Scientist: A lone tyrosine stands among the leucines, phenylalanines and charged residues of a mostly helical site on our target, a DUF5082 domain-containing protein from Lacticaseibacillus.

The target sequence is: MADMDILQALLGSTQSSTSDAKAKIRKLKEAKSKLEPQIEEYETLAHSLTSLKTSTSHSTFKGTRREKFDSNLQEMTSALKSEIAKHHDAIQSINTKIGQLEMQADSMDSQIGQLIEQIAKLATD

The starting minibinder, with two helices, is: QFFNDFDKEFKKIKKLFKKAIKELKEAKKENKDDNDDLDDALETLQKSYKSFVKLNKLLKFVE

This is the structural model for those sequences.
Amino acid sequence: MADMDILQALLGSTQSSTSDAKAKIRKLKEAKSKLEPQIEEYETLAHSLTSLKTSTSHSTFKGTRREKFDSNLQEMTSALKSEIAKHHDAIQSINTKIGQLEMQADSMDSQIGQLIEQIAKLATD
Amino acid sequence: QFFNDFDKEFKKIKKLFKKAIKELKEAKKENKDDNDDLDDALETLQKSYKSFVKLNKLLKFVE
């Protein structure tokens, strides 16, 4: 049989933890909403860079400077492609954390309901 | 902690962007006629650089 003071302390602690989890969810969703459009813009622009080698004239842009540019562009587009995968991994990590926190908040909401019922039963005894 | 550390790769890619932009600006100086394809390429690189910088700021802020 649990003491009324212990049940009330546990209820308060669980309510505070639930509020903290929900606040983290809101912050993560806000961060995701800012990141996703920026990642999409980055991918579009990175893709357009791959065509600069052919979209610029080789008759007016040529020689050693052209060779430096093409070599640099190839290295740059390769590095950007690798970074795009990491950006998608970052979004998936955010999604996973949101899911974990939502499950935790749902579990704690259920515990709060159970604690309220237990406290009510004890008060009628 | 949700994101990979981009610091080393950010500096590398930033340097590559600056080098590419420099080469296009020098190529424009070497041509006396306006060259629309070099202007378009330079605009694309500059927009891409700005987007790259903005994205990395957002990623560091979230970390």
């Amino acid at each position: 049989m649990a003491d009324m003071d212990i049940l009330q302390a546990l209820l308060g602690s669980t309510q505070s933890s639930t509020s903290d989890a929900k606040a983290k969810i809101r912050k993560l969703k806000e961060a995701k909403s800012k990141l996703e459009p920026q990642i999409e813009e980055y991918e579009t622009l990175a893709h357009s860079l791959t065509s600069l080698k052919t979209s610029t004239s080789h008759s007016t842009f040529k020689g050693t400077r052209r060779e430096k540019f093409d070599s640099n562009l190839q290295e740059m587009t390769s590095a950007l492609k690798s970074e795009i995968a990491k950006h998608h991994d970052a979004i998936q990590s955010i999604n996973t954390k949101i899911g974990q926190l939502e499950m935790q908040a749902d579990s704690m909401d259920s515990q709060i309901g159970q604690l309220i019922e237990q406290i009510a039963k004890l008060a009628t005894d | 902690q949700f994101f990979n550390d981009f610091d080393k790769e950010f500096k590398k890619i930033k340097k590559l962007f600056k080098k590419a932009i420099k080469e296009l600006k020098e190529a424009k100086k070497e041509n006396k006629d306006d060259n629309d394809d070099l202007d378009d390429a330079l605009e694309t690189l500059q927009k891409s650089y700005k987007s790259f910088v903005k994205l990395n700021k957002l990623l560091k802020f979230v970390e």

What is the evidence based on?

Colleague: The structures are computer models, and the effects on binding are predicted from them rather than measured.

Scientist: Binder Leu59, in the second helix, rests against target Leu35. What does Leu59→Phe do?

Colleague: Predicted binding is about unchanged, so the starting sequence remains the working design. The ring also reaches target His87 and Ala90, but binder Phe2 loses target Ile94, which may offset the gain.

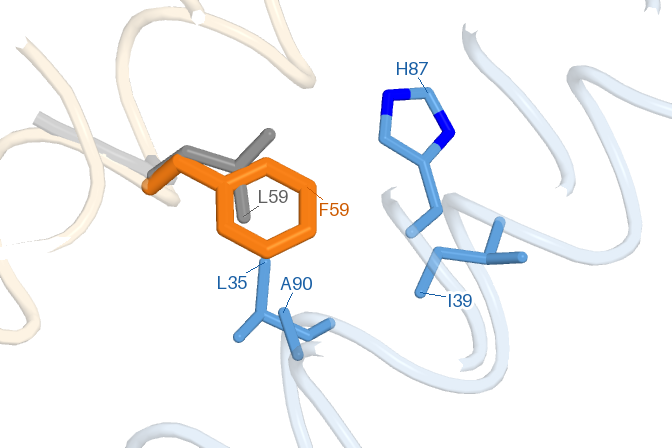
Leu59→Phe, with the old side chain in gray, the new one in orange, and target Leu35, Ile39, His87 and Ala90 in blue. The close-ups each come from a single predicted structure, whose polar contacts are dashed; a bond that most other predictions lack is treated as absent in the text.

Scientist: In the first helix, binder Phe17 nestles against target Leu49, Met76 and Leu80. What about Phe17→Leu?

Colleague: That variant is predicted to bind worse and is dropped. It has no reliable modelled placement, so I can only infer that leucine is too small for this hydrophobic patch.

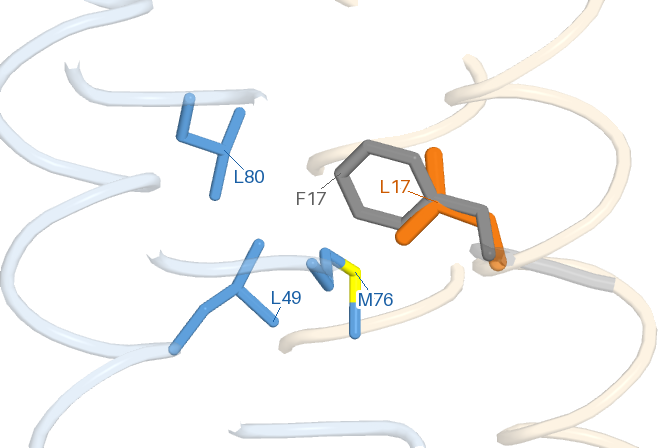
Phe17→Leu beside target Leu49, Met76 and Leu80.

Scientist: Binder Lys12, on the same helix, only grazes target Glu75. How does Lys12→Tyr fare?

Colleague: Predicted binding is greatly improved, and this becomes the working design. The tyrosine hydrogen-bonds to target Glu75 and lies against it and Ala79, while binder Glu9 gains a salt bridge to target Lys86. The ring probably supplies a packing surface that the flexible lysine does not.

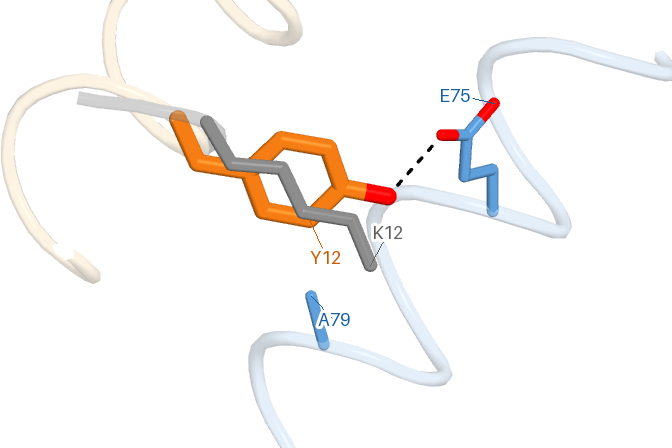
Lys12→Tyr with target Glu75 and Ala79.

Scientist: Suppose Thr44→Ala comes with Leu59→Phe. In the second helix, the threonine touches target Leu52, and the leucine now meets target Leu35 and His87.

Colleague: The pair is predicted to bind better, and both changes are kept. Binder Ala44 just brushes target Leu49, binder Phe59 contacts target Leu35, Ile39, His87 and Ala90, and binder Ser51 gains target Tyr42. Both changes may suit their hydrophobic surroundings, but neither is isolated in this background.

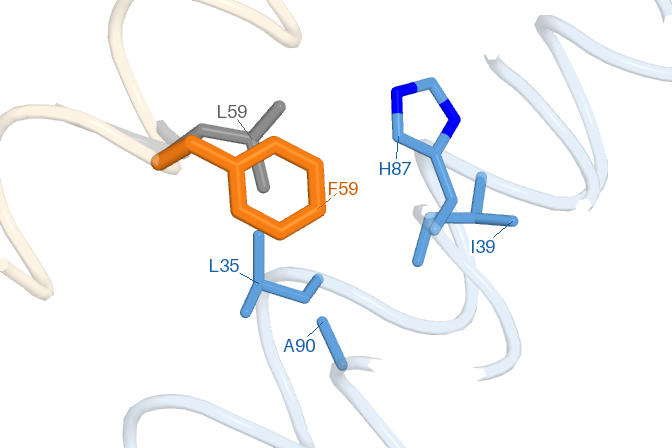
Leu59→Phe among target Leu35, Ile39, His87 and Ala90.

Scientist: What about Leu38→Gln with Ala44→Trp? Binder Leu38, early in the second helix, sits against target Thr56 and Phe61, while the alanine hardly reaches target Leu49.

Colleague: Predicted binding is greatly reduced, and neither is kept. No dependable arrangement emerges. Glutamine may spoil a hydrophobic contact, tryptophan may crowd the interface, or both.

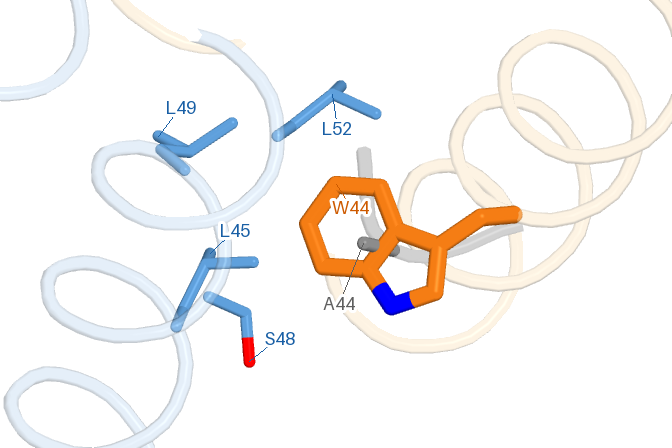
Ala44→Trp near target Leu45, Ser48, Leu49 and Leu52.

Scientist: How does Phe17→Leu fare in the present working design, where the ring still meets target Leu49, Met76 and Leu80?

Colleague: It is predicted to bind much worse, so phenylalanine stays. Leucine retains only target Met76, and binder Ser48 and Ser51 lose contacts too. The smaller side chain apparently cannot span the patch.

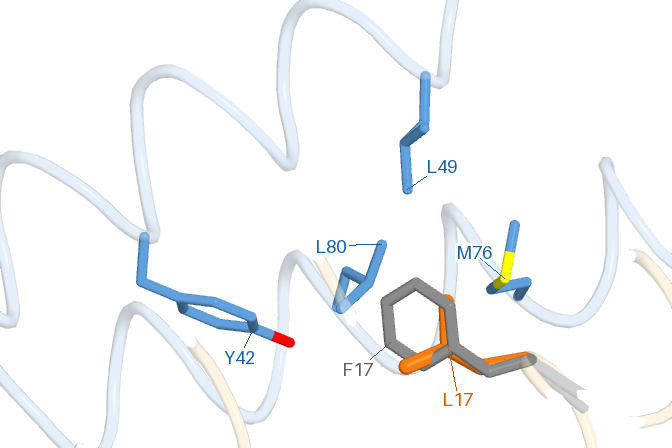
Phe17→Leu with target Tyr42, Leu49, Met76 and Leu80.

Scientist: Binder Glu26, late in the first helix, leans on target Arg65. What happens with Glu26→Ile?

Colleague: Predicted binding is essentially unchanged, and glutamate stays. Isoleucine touches the same arginine, suggesting that this contact needs no negative charge.

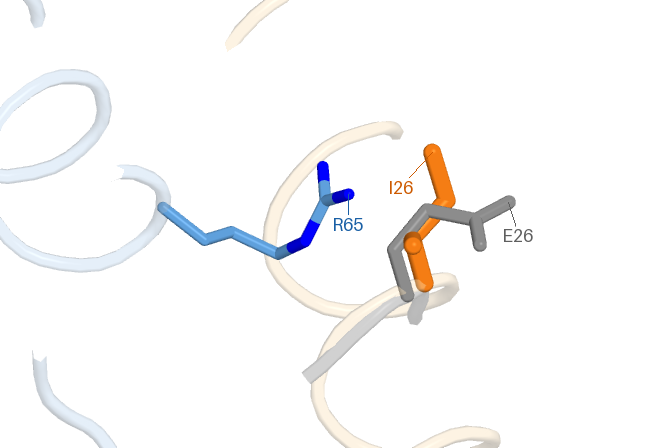
Glu26→Ile beside target Arg65.

Scientist: And Glu26→Met, at that same contact with target Arg65?

Colleague: It is predicted to bind about as well and is not adopted. Methionine also rests on the arginine, so the position seems tolerant of different shapes.

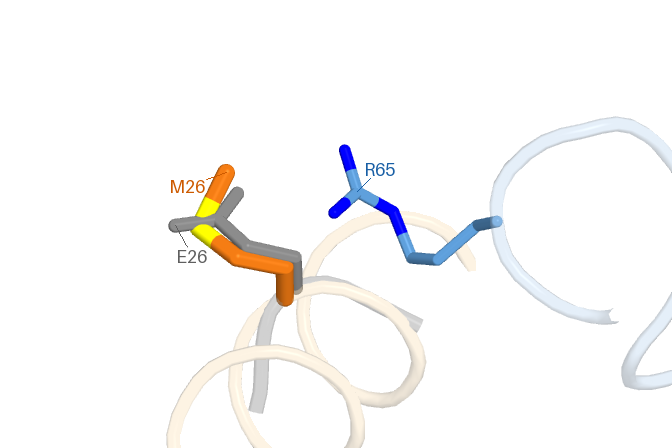
Glu26→Met beside target Arg65.

Scientist: Binder Leu24, in the first helix, lies against target Phe61 and Phe69. What does Leu24→His do?

Colleague: Predicted binding is sharply reduced, so leucine remains. The modelled placement is too uncertain to read contacts from, but a polar histidine is plausibly a poor partner for those hydrophobic rings.

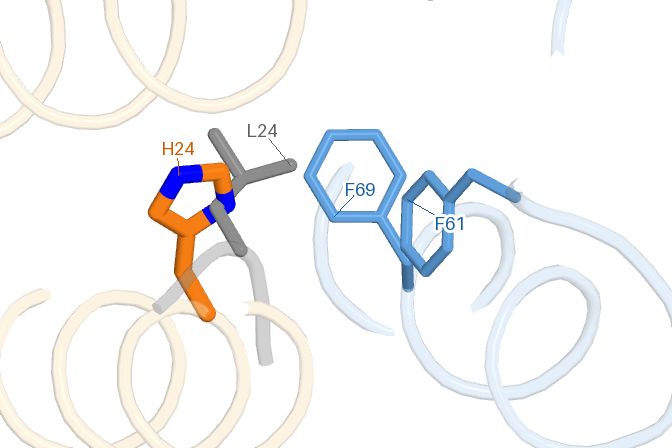
Leu24→His with target Phe61 and Phe69.

Scientist: Binder Phe52, in the second helix, touches target Tyr42 and Glu83. What about Phe52→Gln?

Colleague: This variant is predicted to bind better and becomes the working design. Glutamine keeps both neighbours and hydrogen-bonds to target Glu83, whose carboxylate probably suits an amide better than a phenyl ring. Elsewhere, binder Glu9 gains a hydrogen bond to target Ser82 and binder Lys47 meets target Leu45, though binder Ser48 loses contacts.

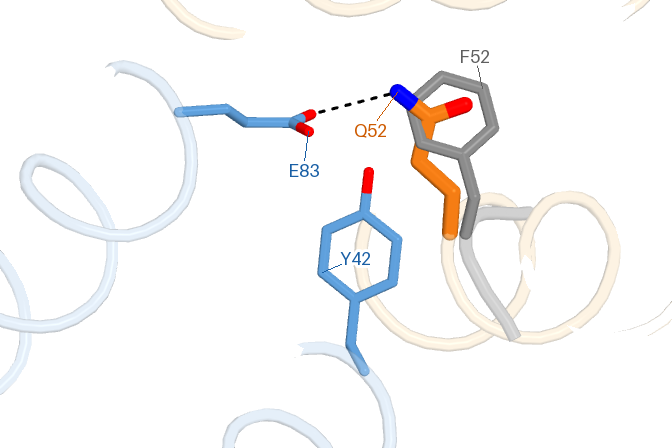
Phe52→Gln with target Tyr42 and Glu83.

Scientist: Take Phe17→Leu together with Val62→Leu. The ring spans target Leu49, Met76 and Leu80, and the valine, near the binder's end, touches target Ala31 and Leu35.

Colleague: Predicted binding is reduced, and the pair is dropped. Binder Leu62 keeps the valine's partners, while binder Leu17 holds only target Met76. That loss is the likelier cause, though this variant does not separate the changes.

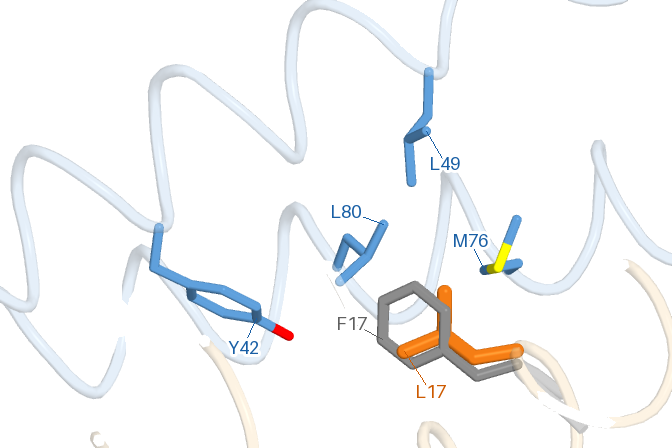
Phe17→Leu near target Tyr42, Leu49, Met76 and Leu80.

Scientist: What of Asp5→Glu with Glu9→Asp, early in the first helix? Binder Asp5 has no stable target partner. Binder Glu9 hydrogen-bonds to target Ser82 and the backbone of target Glu83, and forms a salt bridge with target Lys86.

Colleague: Predicted binding is about unchanged, so neither is adopted. Binder Glu5 still has no steady partner, and binder Asp9 keeps only the salt bridge. The lost hydrogen bonds seem to contribute little.

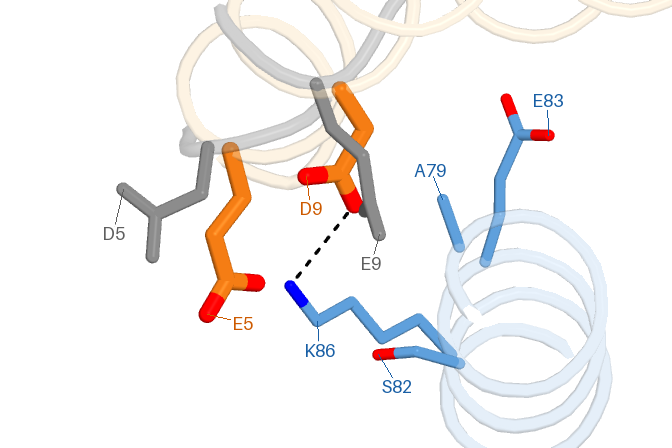
Glu9→Asp and Asp5→Glu, with target Ala79, Ser82, Glu83 and Lys86.

Scientist: Binder Ile13, in the first helix, sits against target Ala79, Leu80 and Glu83. How does Ile13→Lys fare?

Colleague: It is predicted to bind much worse and is discarded. Yet lysine still touches target Ala79 and Leu80, hydrogen-bonds to target Tyr42 and forms a salt bridge with target Glu83. Burying its charge probably costs more than those bonds return. Binder Glu9 also loses its hydrogen bonds and sits close to the like charge of target Glu83.

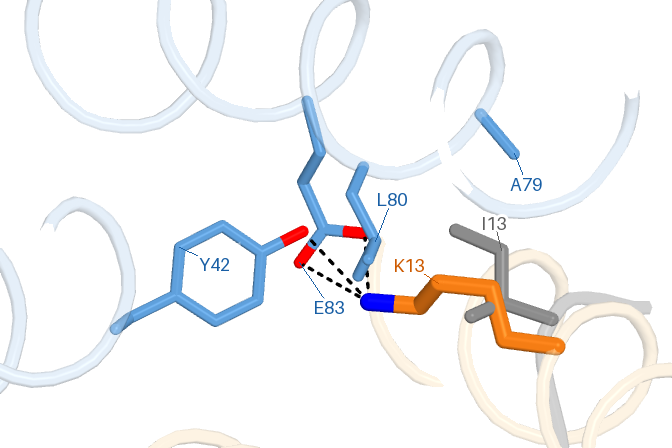
Ile13→Lys among target Tyr42, Ala79, Leu80 and Glu83.

Scientist: Late in the second helix, binder Leu58 contacts target Lys34 and Gln38. What does Leu58→Thr do?

Colleague: It leaves predicted binding roughly unchanged, and leucine stays. Threonine touches target Leu35 and hydrogen-bonds to target Gln38, while binder Ser51 loses its own bond to that glutamine, perhaps an even trade.

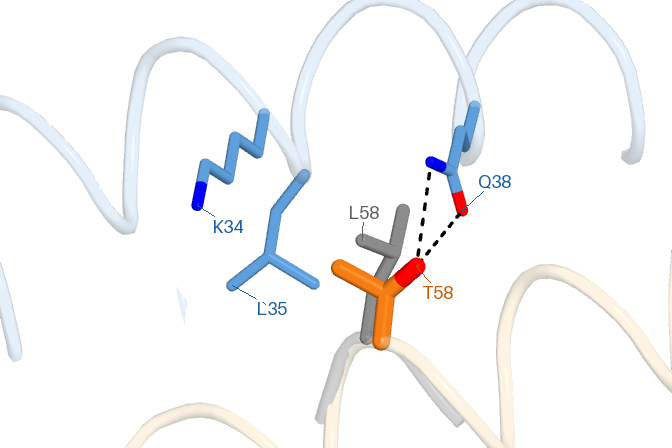
Leu58→Thr with target Lys34, Leu35 and Gln38.

Scientist: Consider Gln52→Trp with Lys54→Ser. The glutamine touches target Tyr42 and hydrogen-bonds to target Glu83, and the nearby lysine rests on target Gln38.

Colleague: Together they are predicted to bind worse, and neither is kept. Tryptophan retains that contact and that bond, but serine scarcely reaches target Gln38, and binder Phe6 loses target Lys86 and His87. The added bulk, the shortened side chain, or both could be responsible.

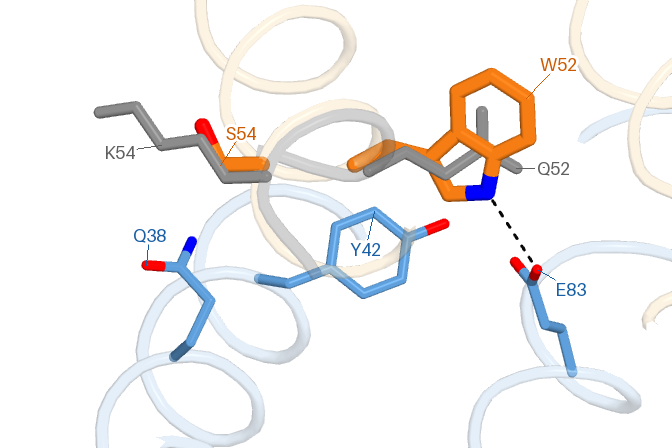
Gln52→Trp and Lys54→Ser, with target Gln38, Tyr42 and Glu83.

Scientist: With binder Gln52 in place, what does Phe17→Leu do alone? The ring's partners remain target Leu49, Met76 and Leu80.

Colleague: Predicted binding is reduced, so phenylalanine is retained. Leucine again reaches only target Met76, supporting the idea that it underfills the patch. This change alone could account for the result of its pairing with Val62→Leu.

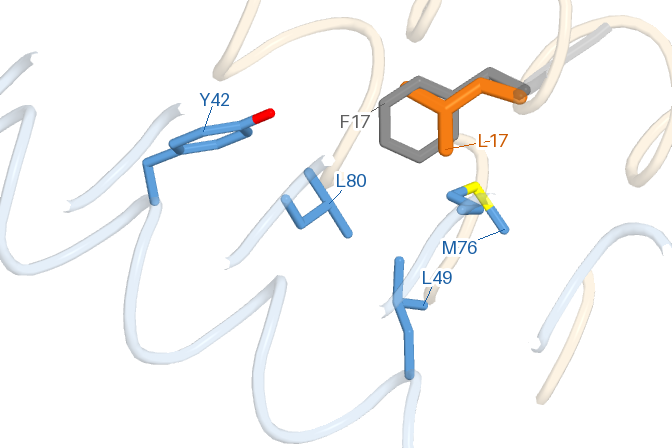
Phe17→Leu alongside target Tyr42, Leu49, Met76 and Leu80.

Scientist: What about Phe10→Tyr with Ser48→Thr, one in each helix? The phenylalanine skims target Glu83, and the serine lightly touches target Tyr42, Leu45, Ala46 and Leu49.

Colleague: The variant is predicted to bind about equally well and is not carried forward. Tyrosine stays marginal, while threonine settles against the serine's neighbours and hydrogen-bonds to the backbone of target Leu45. The contacts do not explain why that brings no gain.

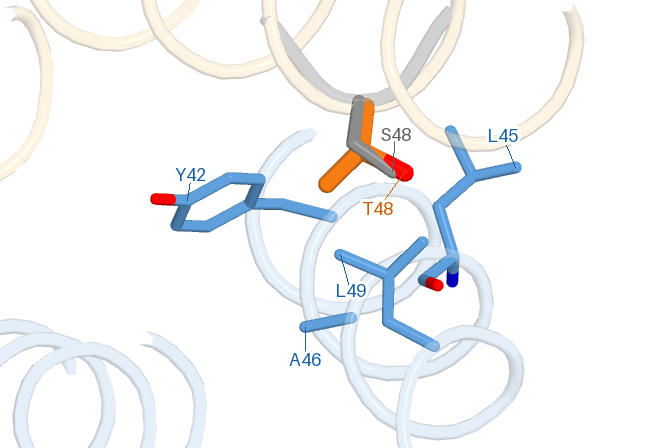
Ser48→Thr among target Tyr42, Leu45, Ala46 and Leu49.

Scientist: And Glu9→Asp by itself, where the glutamate engages target Ser82, Glu83 and Lys86?

Colleague: Predicted binding is effectively unchanged, and glutamate stays. Aspartate preserves just the salt bridge to target Lys86, suggesting that either acidic side chain serves.

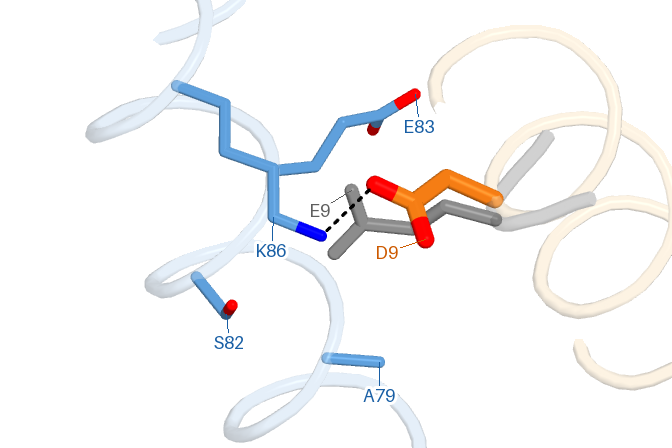
Glu9→Asp with target Ala79, Ser82, Glu83 and Lys86.

Scientist: How about Phe10→Tyr alone, given the ring's faint contact with target Glu83?

Colleague: That leaves predicted binding about unchanged and is not adopted. Tyrosine likewise only grazes the glutamate, so its hydroxyl apparently finds no useful partner.

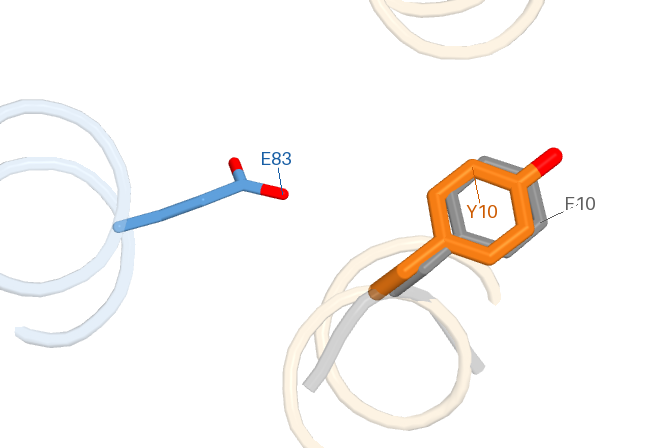
Phe10→Tyr near target Glu83.

Scientist: Which design comes out best overall?

Colleague: The one carrying Lys12→Tyr, Thr44→Ala, Phe52→Gln and Leu59→Phe. It is predicted to bind much better than the start, with a confidently modelled interface.

Its sequence is: QFFNDFDKEFKYIKKLFKKAIKELKEAKKENKDDNDDLDDALEALQKSYKSQVKLNKLFKFVE

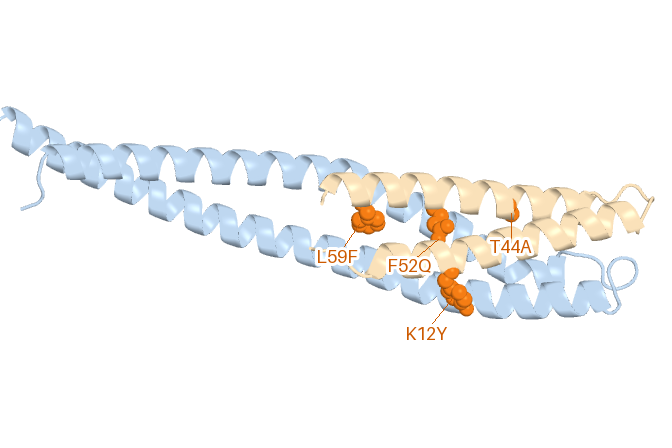
The final complex, with the target in pale blue, the binder in pale orange and the side chains that differ from the start as orange spheres.

Scientist: So what does this target want from a binder?

Colleague: The predictions favor a hydrophobic core along the binder's first helix: Ile13 against target Ala79 and Leu80, Phe17 across target Leu49, Met76 and Leu80, and Leu24 against target Phe61 and Phe69. Beside that core, they favor neutral hydrogen-bond donors facing the target's acids, with binder Tyr12 at target Glu75 and binder Gln52 at target Glu83. In the binder's second helix, a small Ala44 and an aromatic Phe59 are favored as a pair.

There is latitude elsewhere on the binder. Position 9 accepts either acid opposite target Lys86, and positions 5, 10, 26, 48 and 58 tolerate the changes tried.

The predictions argue against shrinking binder Phe17 to leucine, or putting lysine at binder position 13 or histidine at 24. They also disfavor Leu38→Gln with Ala44→Trp, and Gln52→Trp with Lys54→Ser, without showing which member of each pair is responsible. Added polar bonds do not guarantee better predicted binding, and the favored designs gain them while leaving the hydrophobic core intact.